# Nanobody swaps against a bacterial plasmid stabilization system protein

The target was a bacterial plasmid stabilization system protein.

Target sequence: MRIIWSPLAVESVTEIAEYISQDKPSAAEKWVDTIFSKVEQLKSSPALGRIVPEISNDKFRELIYGNYRVIYRIEQSQISILTIRHGKQILPVEEIME

Starting nanobody, numbered sequentially along the chain: QGQLVESGGGLVQPGGSLRLSCADAGSGSISPFMGWYRQAPGKERELVARITLGGITDYADFVKGRFTISRDNAKSTLYLQMNSLKPEDTAMYYCAKYAIGIDTGGKRYWGQGTRVTVSA

In silico complex, binder last:
């Protein structure tokens, strides 16, 4: 399946990488590498992530890495990476389900 | 993407200086990291310096304050000012970026390299 990154998800990776870089740039790069590696697994295993509990819809799933949630949607011919959030952040469910 | 072009390499005496440039002709993608790497004959490619989109820098231990990485986001250009050069700095120097795009995901892209030779 093809993986599509939403503009919000692209922005989220960049902002989180900059935030982690304030402590240690090498840790930020490793974090980015790991995020992309985990997302790549969805090409062969779209249902790998758990259902997003805030949404309760089996097409909206998440991968967890440390304190970060990678929110994605399973579509007919593609997987959309919707956003990446810290686990303490409120998930904007209405905007995500757009 | 993958249109990184290095320049500024050359032959220089020990103690000399060079400024490397890297033009990103494939601009339009967001790049959270850019960096300079080097590879001497028979050795593995190693990080020299890294810079984030916001300007946070990180240097390999062997740099010891001799090199300065910078980026001009408006010109899509990465620089490496190399001072107090030593023979052990002789290597092919590569520009790299980690780019992320809507349809491409994240990839690391490499330039072709520019040769730096430090010898008497």
């Amino acid at each position: 399946m093809r993986i599509i990154w939403s503009p919000l998800a692209v922005e989220s990776v960049t902002e989180i990488a900059e935030y982690i870089s304030q402590d240690k740039p090498s840790a930020a790069e490793k974090w980015v590498d790991t995020i992309f590696s985990k997302v790549e697994q969805l090409k062969s295993s779209p249902a790998l992530g758990r259902i997003v509990p805030e949404i309760s819809n089996d097409k909206f799933r998440e991968l967890i890495y440390g304190n970060y949630r990678v929110i994605y949607r399973i579509e007919q011919s593609q997987i959309s990476i919707l956003t990446i959030r810290h686990g303490k952040q409120i998930l904007p469910v209405e905007e995500i389900m757009e | 993407q993958g249109q990184l072009v290095e320049s500024g390499g050359g032959l220089v005496q020990p103690g000399g200086s060079l400024r490397l440039s890297c033009a990103d002709a494939g601009s339009g993608s967001i790049s959270p990291f850019m960096g300079w790497y080097r590879q001497a004959p028979g050795k593995e490619r190693e990080l020299v310096a890294r810079i984030t989109l916001g300007g946070i820098t990180d240097y390999a231990d062997f740099v010891k304050g001799r090199f300065t990485i910078s980026r001009d986001n408006a010109k899509s250009t990465l620089y490496l000012q190399m001072n107090s050069l030593k023979p052990e700095d002789t290597a092919m120097y590569y520009c790299a970026k980690y780019a992320i795009g809507i349809d491409t995901g994240g990839k690391r892209y490499w330039g072709q390299g520019t040769r730096v030779t430090v010898s008497a």

All structures and binding outcomes described here were predicted by computer, not measured.

## CDR3 and CDR1

The first mutant carried alanine in place of the binder's Gly101, a CDR3 residue that grazed target Trp5 and Val10. The swap was computed to be neutral, and the starting design was retained. Ala101 brushed only Trp5, and the binder's Ile100 stopped packing against that tryptophan. The added methyl group seemed tolerable but of little use.

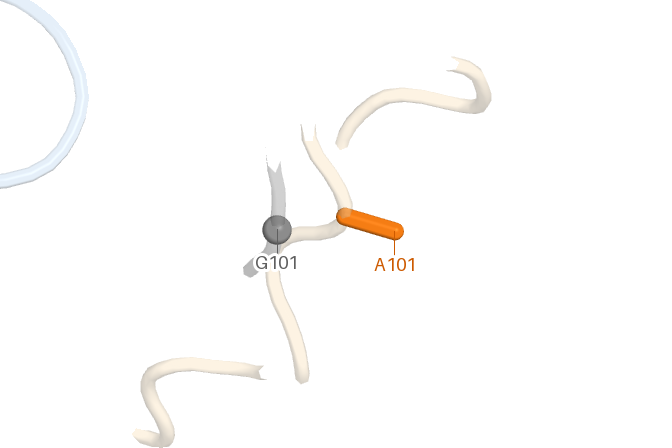
Alanine in place of binder Gly101, with the old side chain gray and the new one orange; target residues, blue in the close-ups, were too distant to draw here. Dashes in these pictures mark polar contacts in a single prediction; the description keeps to bonds found in a majority of the models.

The same alanine at 101 was then paired with glycine in place of the binder's Pro32, which lay in CDR1 just within reach of target Ala17. The calculation strongly disfavored the pair, and no reliable binding pose emerged. Since the alanine alone had been neutral, the cause was probably Gly32 or the combination. Trading rigid proline for flexible glycine may have loosened the loop.

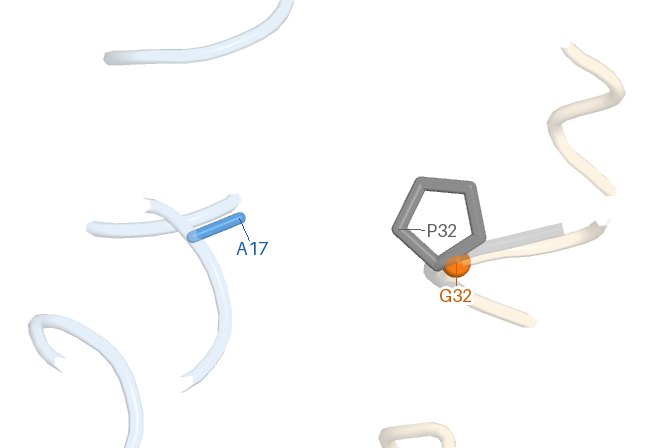
Glycine in place of binder Pro32, near target Ala17.

Proline went in place of the binder's Arg108, a CDR3 residue that formed a salt bridge with target Glu29. This swap was expected to hurt and was dropped. Pro108 made no lasting target contact, and binder Arg50 lost its packing with target Ser26, although binder Asp103 settled against target Arg2. Removing a partner for the glutamate was a likely cost, and proline may also have strained the backbone.

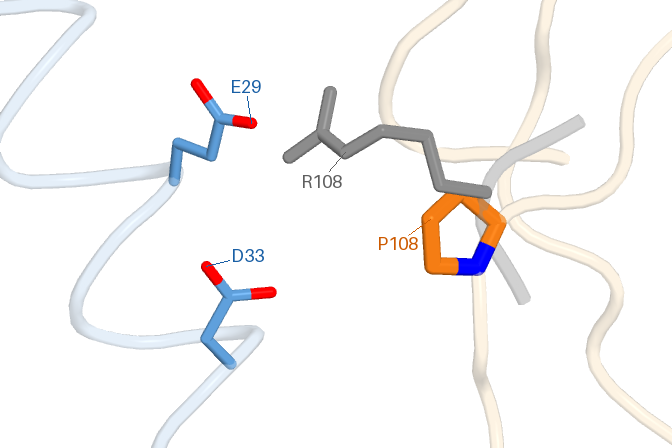
Proline in place of binder Arg108, with target Glu29 and Asp33.

Histidine was also tried in place of the salt-bridging Arg108. The calculation showed no real preference, so arginine stayed. His108 hydrogen-bonded to target Glu29, which suggested that a polar partner for this carboxylate could suffice without a full salt bridge.

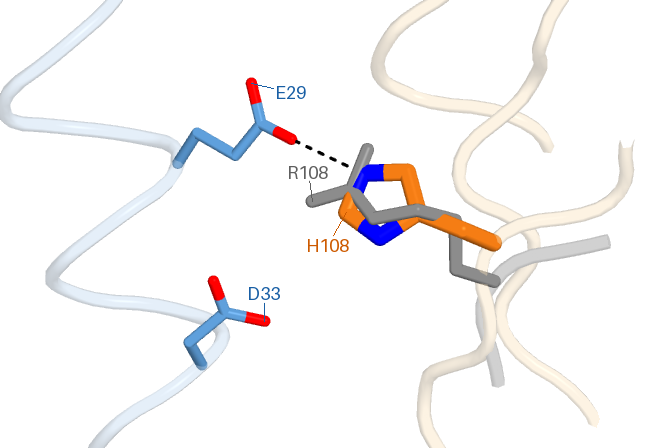
Histidine in place of binder Arg108, with target Glu29 and Asp33.

## The target helix from Pro25 to Phe36

One mutant combined valine in place of the binder's Asp58 with glutamine in place of its Tyr98. Asp58, in CDR2, had rested on target Pro25, while Tyr98, in CDR3, had lain against target Val32, Asp33 and Phe36 and hydrogen-bonded to Asp33. Together the swaps were computed to be highly unfavorable. The complex could not be modelled with confidence. Glutamine may have covered the nonpolar patch poorly, but neither swap was tested alone.

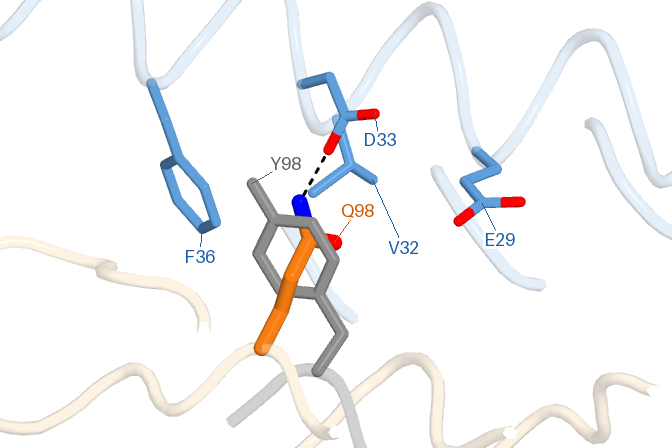
Glutamine in place of binder Tyr98, with target Glu29, Val32, Asp33 and Phe36.

Glutamate was put in place of the binder's Phe33, whose ring reached from CDR1 to target Ala28, Glu29 and Val32. It was expected to hurt badly, and the nanobody had no dependable placement on the target. The swap presumably both removed hydrophobic packing and brought a negative charge close to target Glu29.

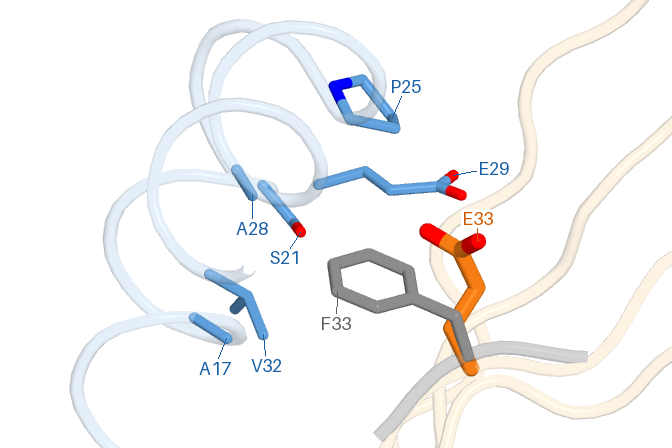
Glutamate in place of binder Phe33, laid onto the earlier pose, with target residues including Ala28, Glu29 and Val32.

Lysine in place of the binder's Tyr98 exchanged the ring lying on target Val32, Asp33 and Phe36 for a flexible, charged chain. Predicted binding was essentially unchanged, and the swap was not adopted. Lys98 ran along target Glu29 and formed salt bridges with it and Asp33, but no longer packed against Val32 or Phe36. Charge pairing apparently made up for the lost nonpolar contact.

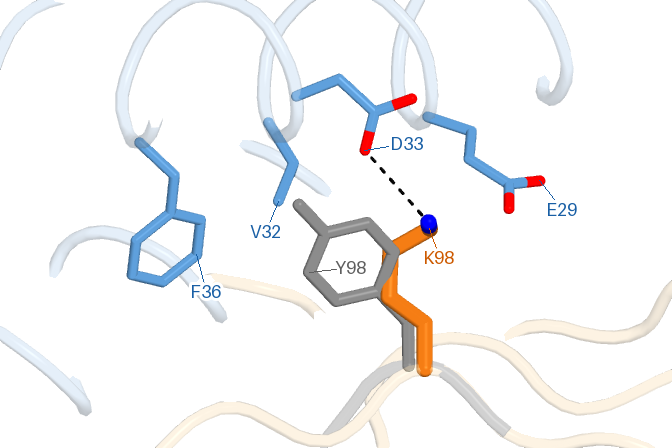
Lysine in place of binder Tyr98, with target Glu29, Val32, Asp33 and Phe36.

Over the same patch, the next mutant had tryptophan in place of Tyr98. It was favored by the calculation and became the best design so far. Trp98 preserved the packing with target Val32 and Phe36 and the hydrogen bond to Asp33, and it also leaned on Glu29. Nearby, binder Ile102 gained packing against target Trp5. The indole probably suited this mixed surface by offering a broader nonpolar face along with a hydrogen-bond donor.

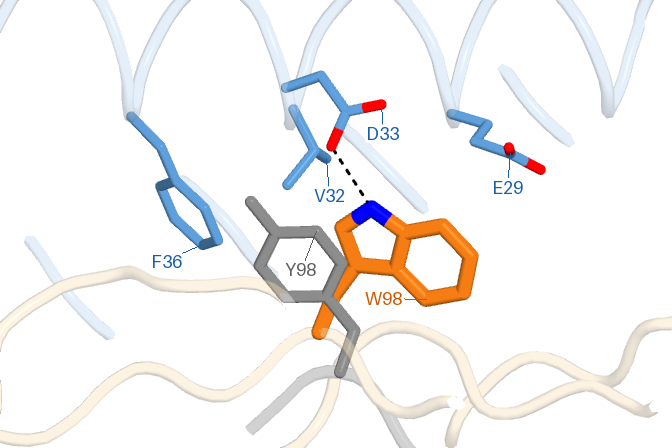
Tryptophan in place of binder Tyr98, with target Glu29, Val32, Asp33 and Phe36.

## Around target Trp5 and Val10

With Trp98 carried forward, serine went in place of the binder's Gly101, which had only skimmed target Trp5 and Val10. The result was computed to be unfavorable. Ser101 remained in faint contact with Trp5, much as the neutral alanine had, so the contacts did not explain the difference.

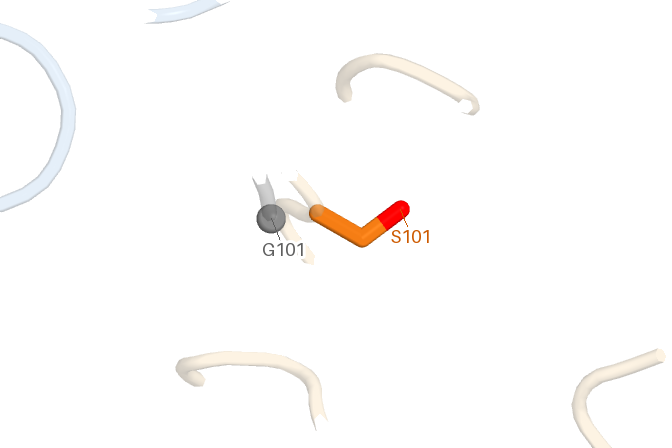
Serine in place of binder Gly101, with no target residue near enough to draw.

Lysine in place of the binder's Phe33 came together with phenylalanine in place of its Ile100. In the best design so far, Phe33 touched target Ala17, Ala28, Glu29 and Val32, and Ile100 of CDR3 nestled among target Trp5, Val10, Val13 and Phe36. This mutant was heavily disfavored by the calculation and gave no trustworthy pose. A charge at 33 may have spoiled the packing, as suspected for glutamate, or the ring at 100 may have been too bulky. Their effects could not be separated.

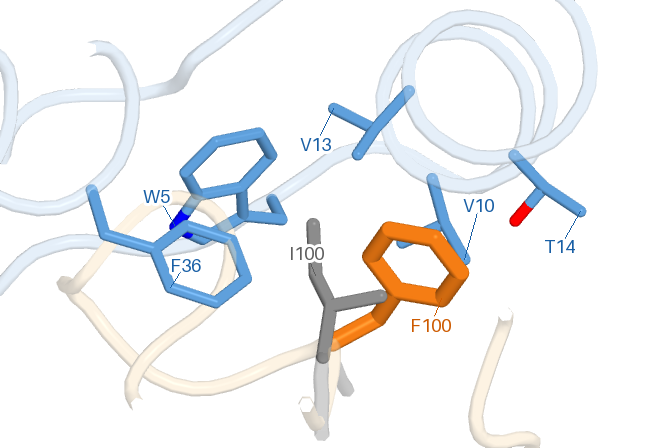
Phenylalanine in place of binder Ile100, laid onto the earlier pose, with target Trp5, Val10, Val13, Thr14 and Phe36.

## CDR2 and target Glu18

Serine was placed in the binder instead of Thr52, which hydrogen-bonded to target Glu18. It was expected neither to help nor to hurt, and threonine remained. Ser52 made the same bond, though binder Ile56 lost its packing with Glu18. The hydroxyl seemed to matter more than threonine's methyl group.

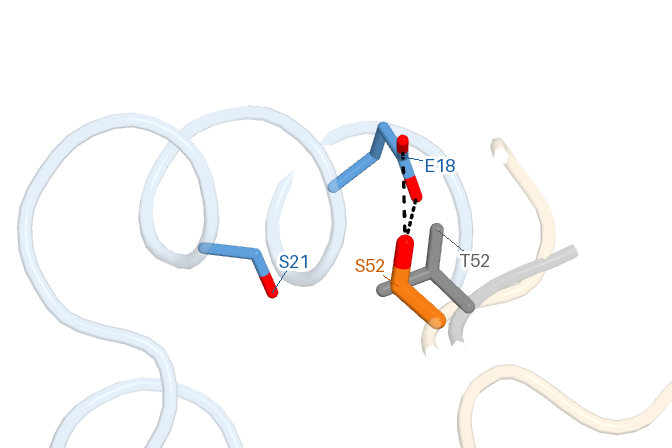
Serine in place of binder Thr52, with target Glu18 and Ser21.

Another mutant had glutamate in place of the binder's Ile56, which lay across target Glu18, Ser21 and Gln22. The calculation disfavored it by a wide margin. Glu56 found no stable contact, binder Arg50 came off target Pro25, and binder Ile102 lost both its packing and its backbone hydrogen bond with target Trp5. Repulsion from Glu18 may have shifted the whole nanobody.

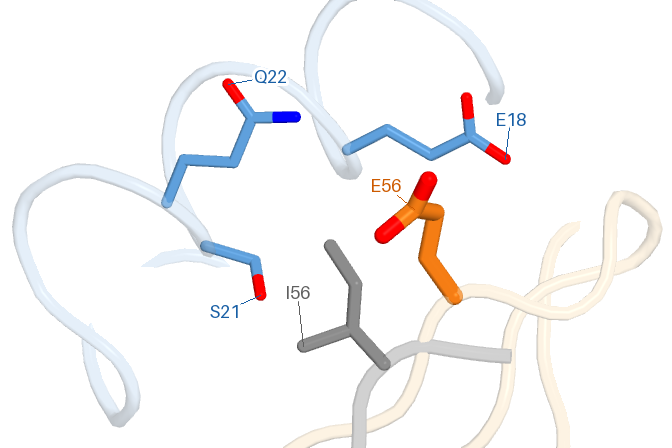
Glutamate in place of binder Ile56, with target Glu18, Ser21 and Gln22.

Valine in place of Ile56 presented a shorter nonpolar side chain to that same stretch of helix. The swap was expected to hurt, though less than glutamate. Val56 reached only target Ser21, while binder Leu53 gained contact with target Thr14. Isoleucine's extra length probably helped it span this surface.

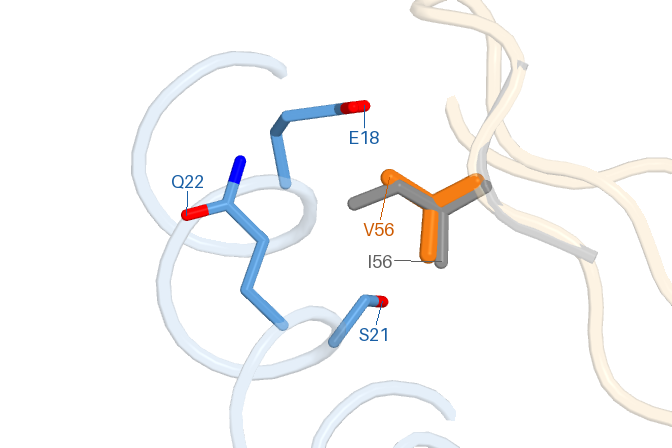
Valine in place of binder Ile56, with target Glu18, Ser21 and Gln22.

## The target's N-terminal strand and adjoining helix

Leucine went in place of the binder's Ile102, a CDR3 residue that sat against target Trp5 and Pro7 and shared a backbone-to-backbone hydrogen bond with Trp5. This was computed to be unfavorable. Leu102 lost that bond and merely grazed target Ile3, Ile4 and Trp5, although binder Leu53 again met target Thr14. Isoleucine branches close to the backbone and favors an extended conformation, which may have helped it pair with the target strand.

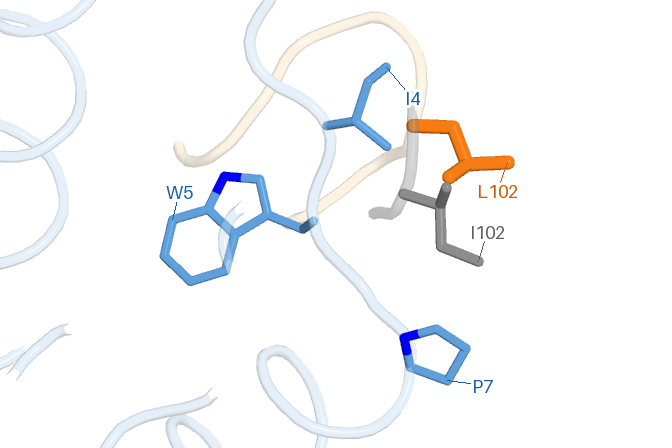
Leucine in place of binder Ile102, with target Ile4, Trp5 and Pro7.

Arginine in place of the binder's Gly54 was combined with glycine in place of its Lys107. The backbone of Gly54, in CDR2, had hydrogen-bonded to target Glu18, and Lys107, in CDR3, had lightly touched target Phe36. The calculation disfavored the combination.

Arg54 kept the backbone bond and packed against Glu18, while Gly107 still brushed Phe36. Binder Leu53 gained packing with target Thr14 and a backbone bond to Glu18. However, binder Arg50, Ile56 and Ile102 lost their packing with target Pro25, Glu18 and Trp5, respectively. These scattered losses may have outweighed the local gains, but neither swap could be singled out.

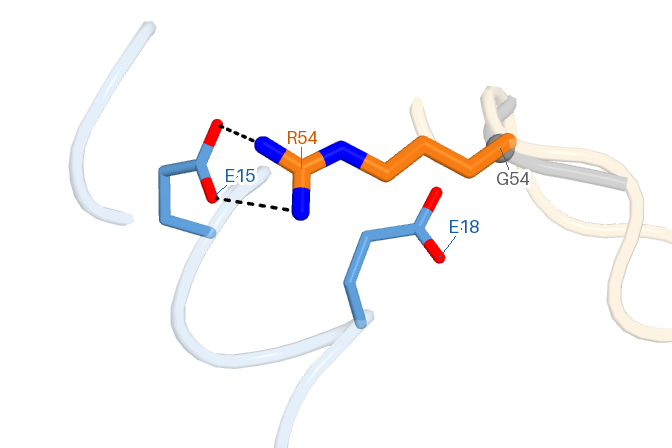
Arginine in place of binder Gly54, with target Glu15 and Glu18.

## The loops across the target helices

Isoleucine was tried in place of the binder's Pro32, which in the best design so far made only glancing contact with target Val13, Thr14 and Ala17. The swap was expected to help and was carried forward alongside Trp98. Binder Ile32 packed against target Val32 and Phe36, and binder Arg50 gained a hydrogen bond to the backbone of target Pro25. A larger hydrophobic side chain apparently reached a patch that proline had missed and glycine could not have covered.

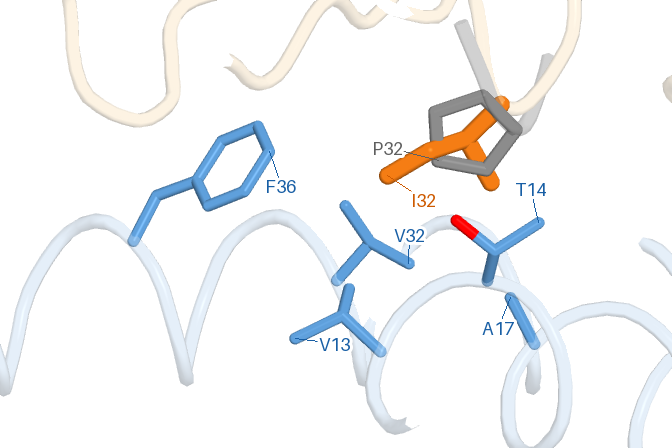
Isoleucine in place of binder Pro32, with target Val13, Thr14, Ala17, Val32 and Phe36.

That design then received lysine in place of Gly54 and leucine in place of Trp98. The glycine backbone had bonded to target Glu18, and the tryptophan had covered target Glu29, Val32 and Phe36 while bonding to Asp33. The pair was computed to be favorable, and both swaps were kept.

Lys54 retained the backbone bond and added packing against Glu18, while Leu98 held only Val32 and Phe36. Binder Leu53 gained a backbone bond to Glu18, and binder Arg50 traded its bond to target Pro25 for packing with target Ser26. Binder Ile32 drew away from target Phe36, and binder Phe33 from target Val32. Lysine may have suited the acidic surroundings while leucine supplied enough nonpolar cover, but the gain could only be assigned to the pair.

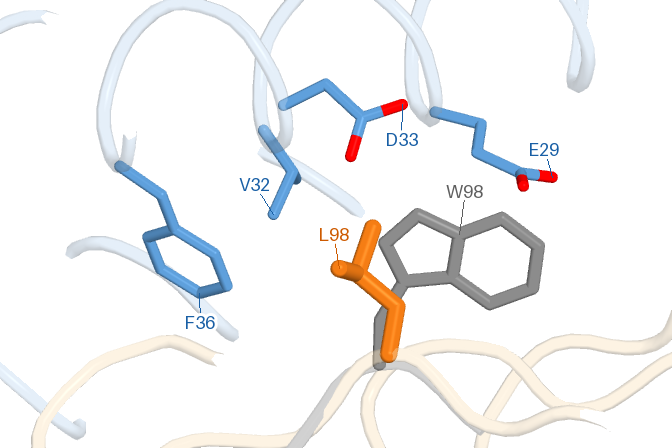
Leucine in place of binder Trp98, with target Glu29, Val32, Asp33 and Phe36.

Serine in place of the binder's Thr52, still hydrogen-bonded to target Glu18, was retried in this new setting. The calculation found little difference, so threonine was retained. Ser52 preserved the bond, again suggesting that either small hydroxyl side chain could serve.

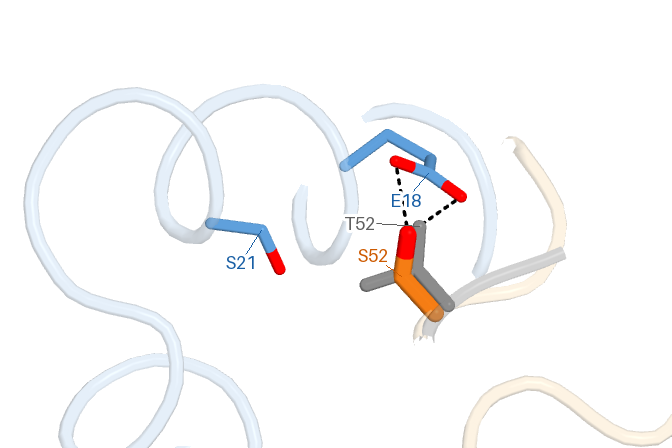
Serine in place of binder Thr52, beside target Glu18 and Ser21.

## The whole interface

The best design overall carried isoleucine in place of Pro32, lysine in place of Gly54 and leucine in place of Tyr98. The calculation strongly favored it over the starting nanobody, and its interface was modelled with confidence.

Final sequence: QGQLVESGGGLVQPGGSLRLSCADAGSGSISIFMGWYRQAPGKERELVARITLKGITDYADFVKGRFTISRDNAKSTLYLQMNSLKPEDTAMYYCAKLAIGIDTGGKRYWGQGTRVTVSA

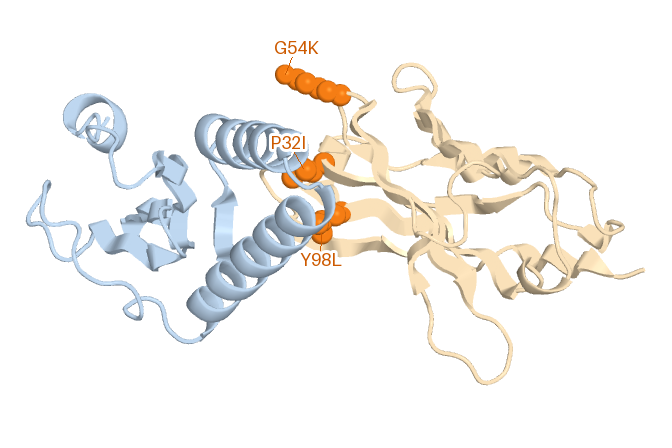
The final complex, with the target pale blue, the binder pale orange and the side chains that differ from the start shown as orange spheres.

The predictions favored a binder that covered the target's nonpolar surface with hydrophobic side chains. Binder Ile100 sat among target Trp5, Val10, Val13 and Phe36, binder Ile32 met target Val32, and binder Phe33 lay on target Ala28 and Glu29. Binder position 98 allowed more variety: tryptophan improved on tyrosine, lysine matched tyrosine, and leucine was favored when accompanied by Lys54. Isoleucine was preferred over valine at binder position 56, and over leucine at 102, where the backbone paired with target Trp5.

They also favored positive charges and hydrogen-bond donors facing the target's acidic residues. Target Glu29 was met by binder Arg50, Arg108 and the framework residue Tyr37, with Arg108 also reaching target Asp33. Target Glu18 was held by a small hydroxyl side chain at binder position 52 and the backbone at 53 and 54.

The binder swaps to avoid, by these predictions, were glutamate at 33 or 56, proline at 108, serine at 101 and probably glycine at 32. Valine at 58 with glutamine at 98, lysine at 33 with phenylalanine at 100, and arginine at 54 with glycine at 107 were disfavored as pairs, with the share of each swap unresolved.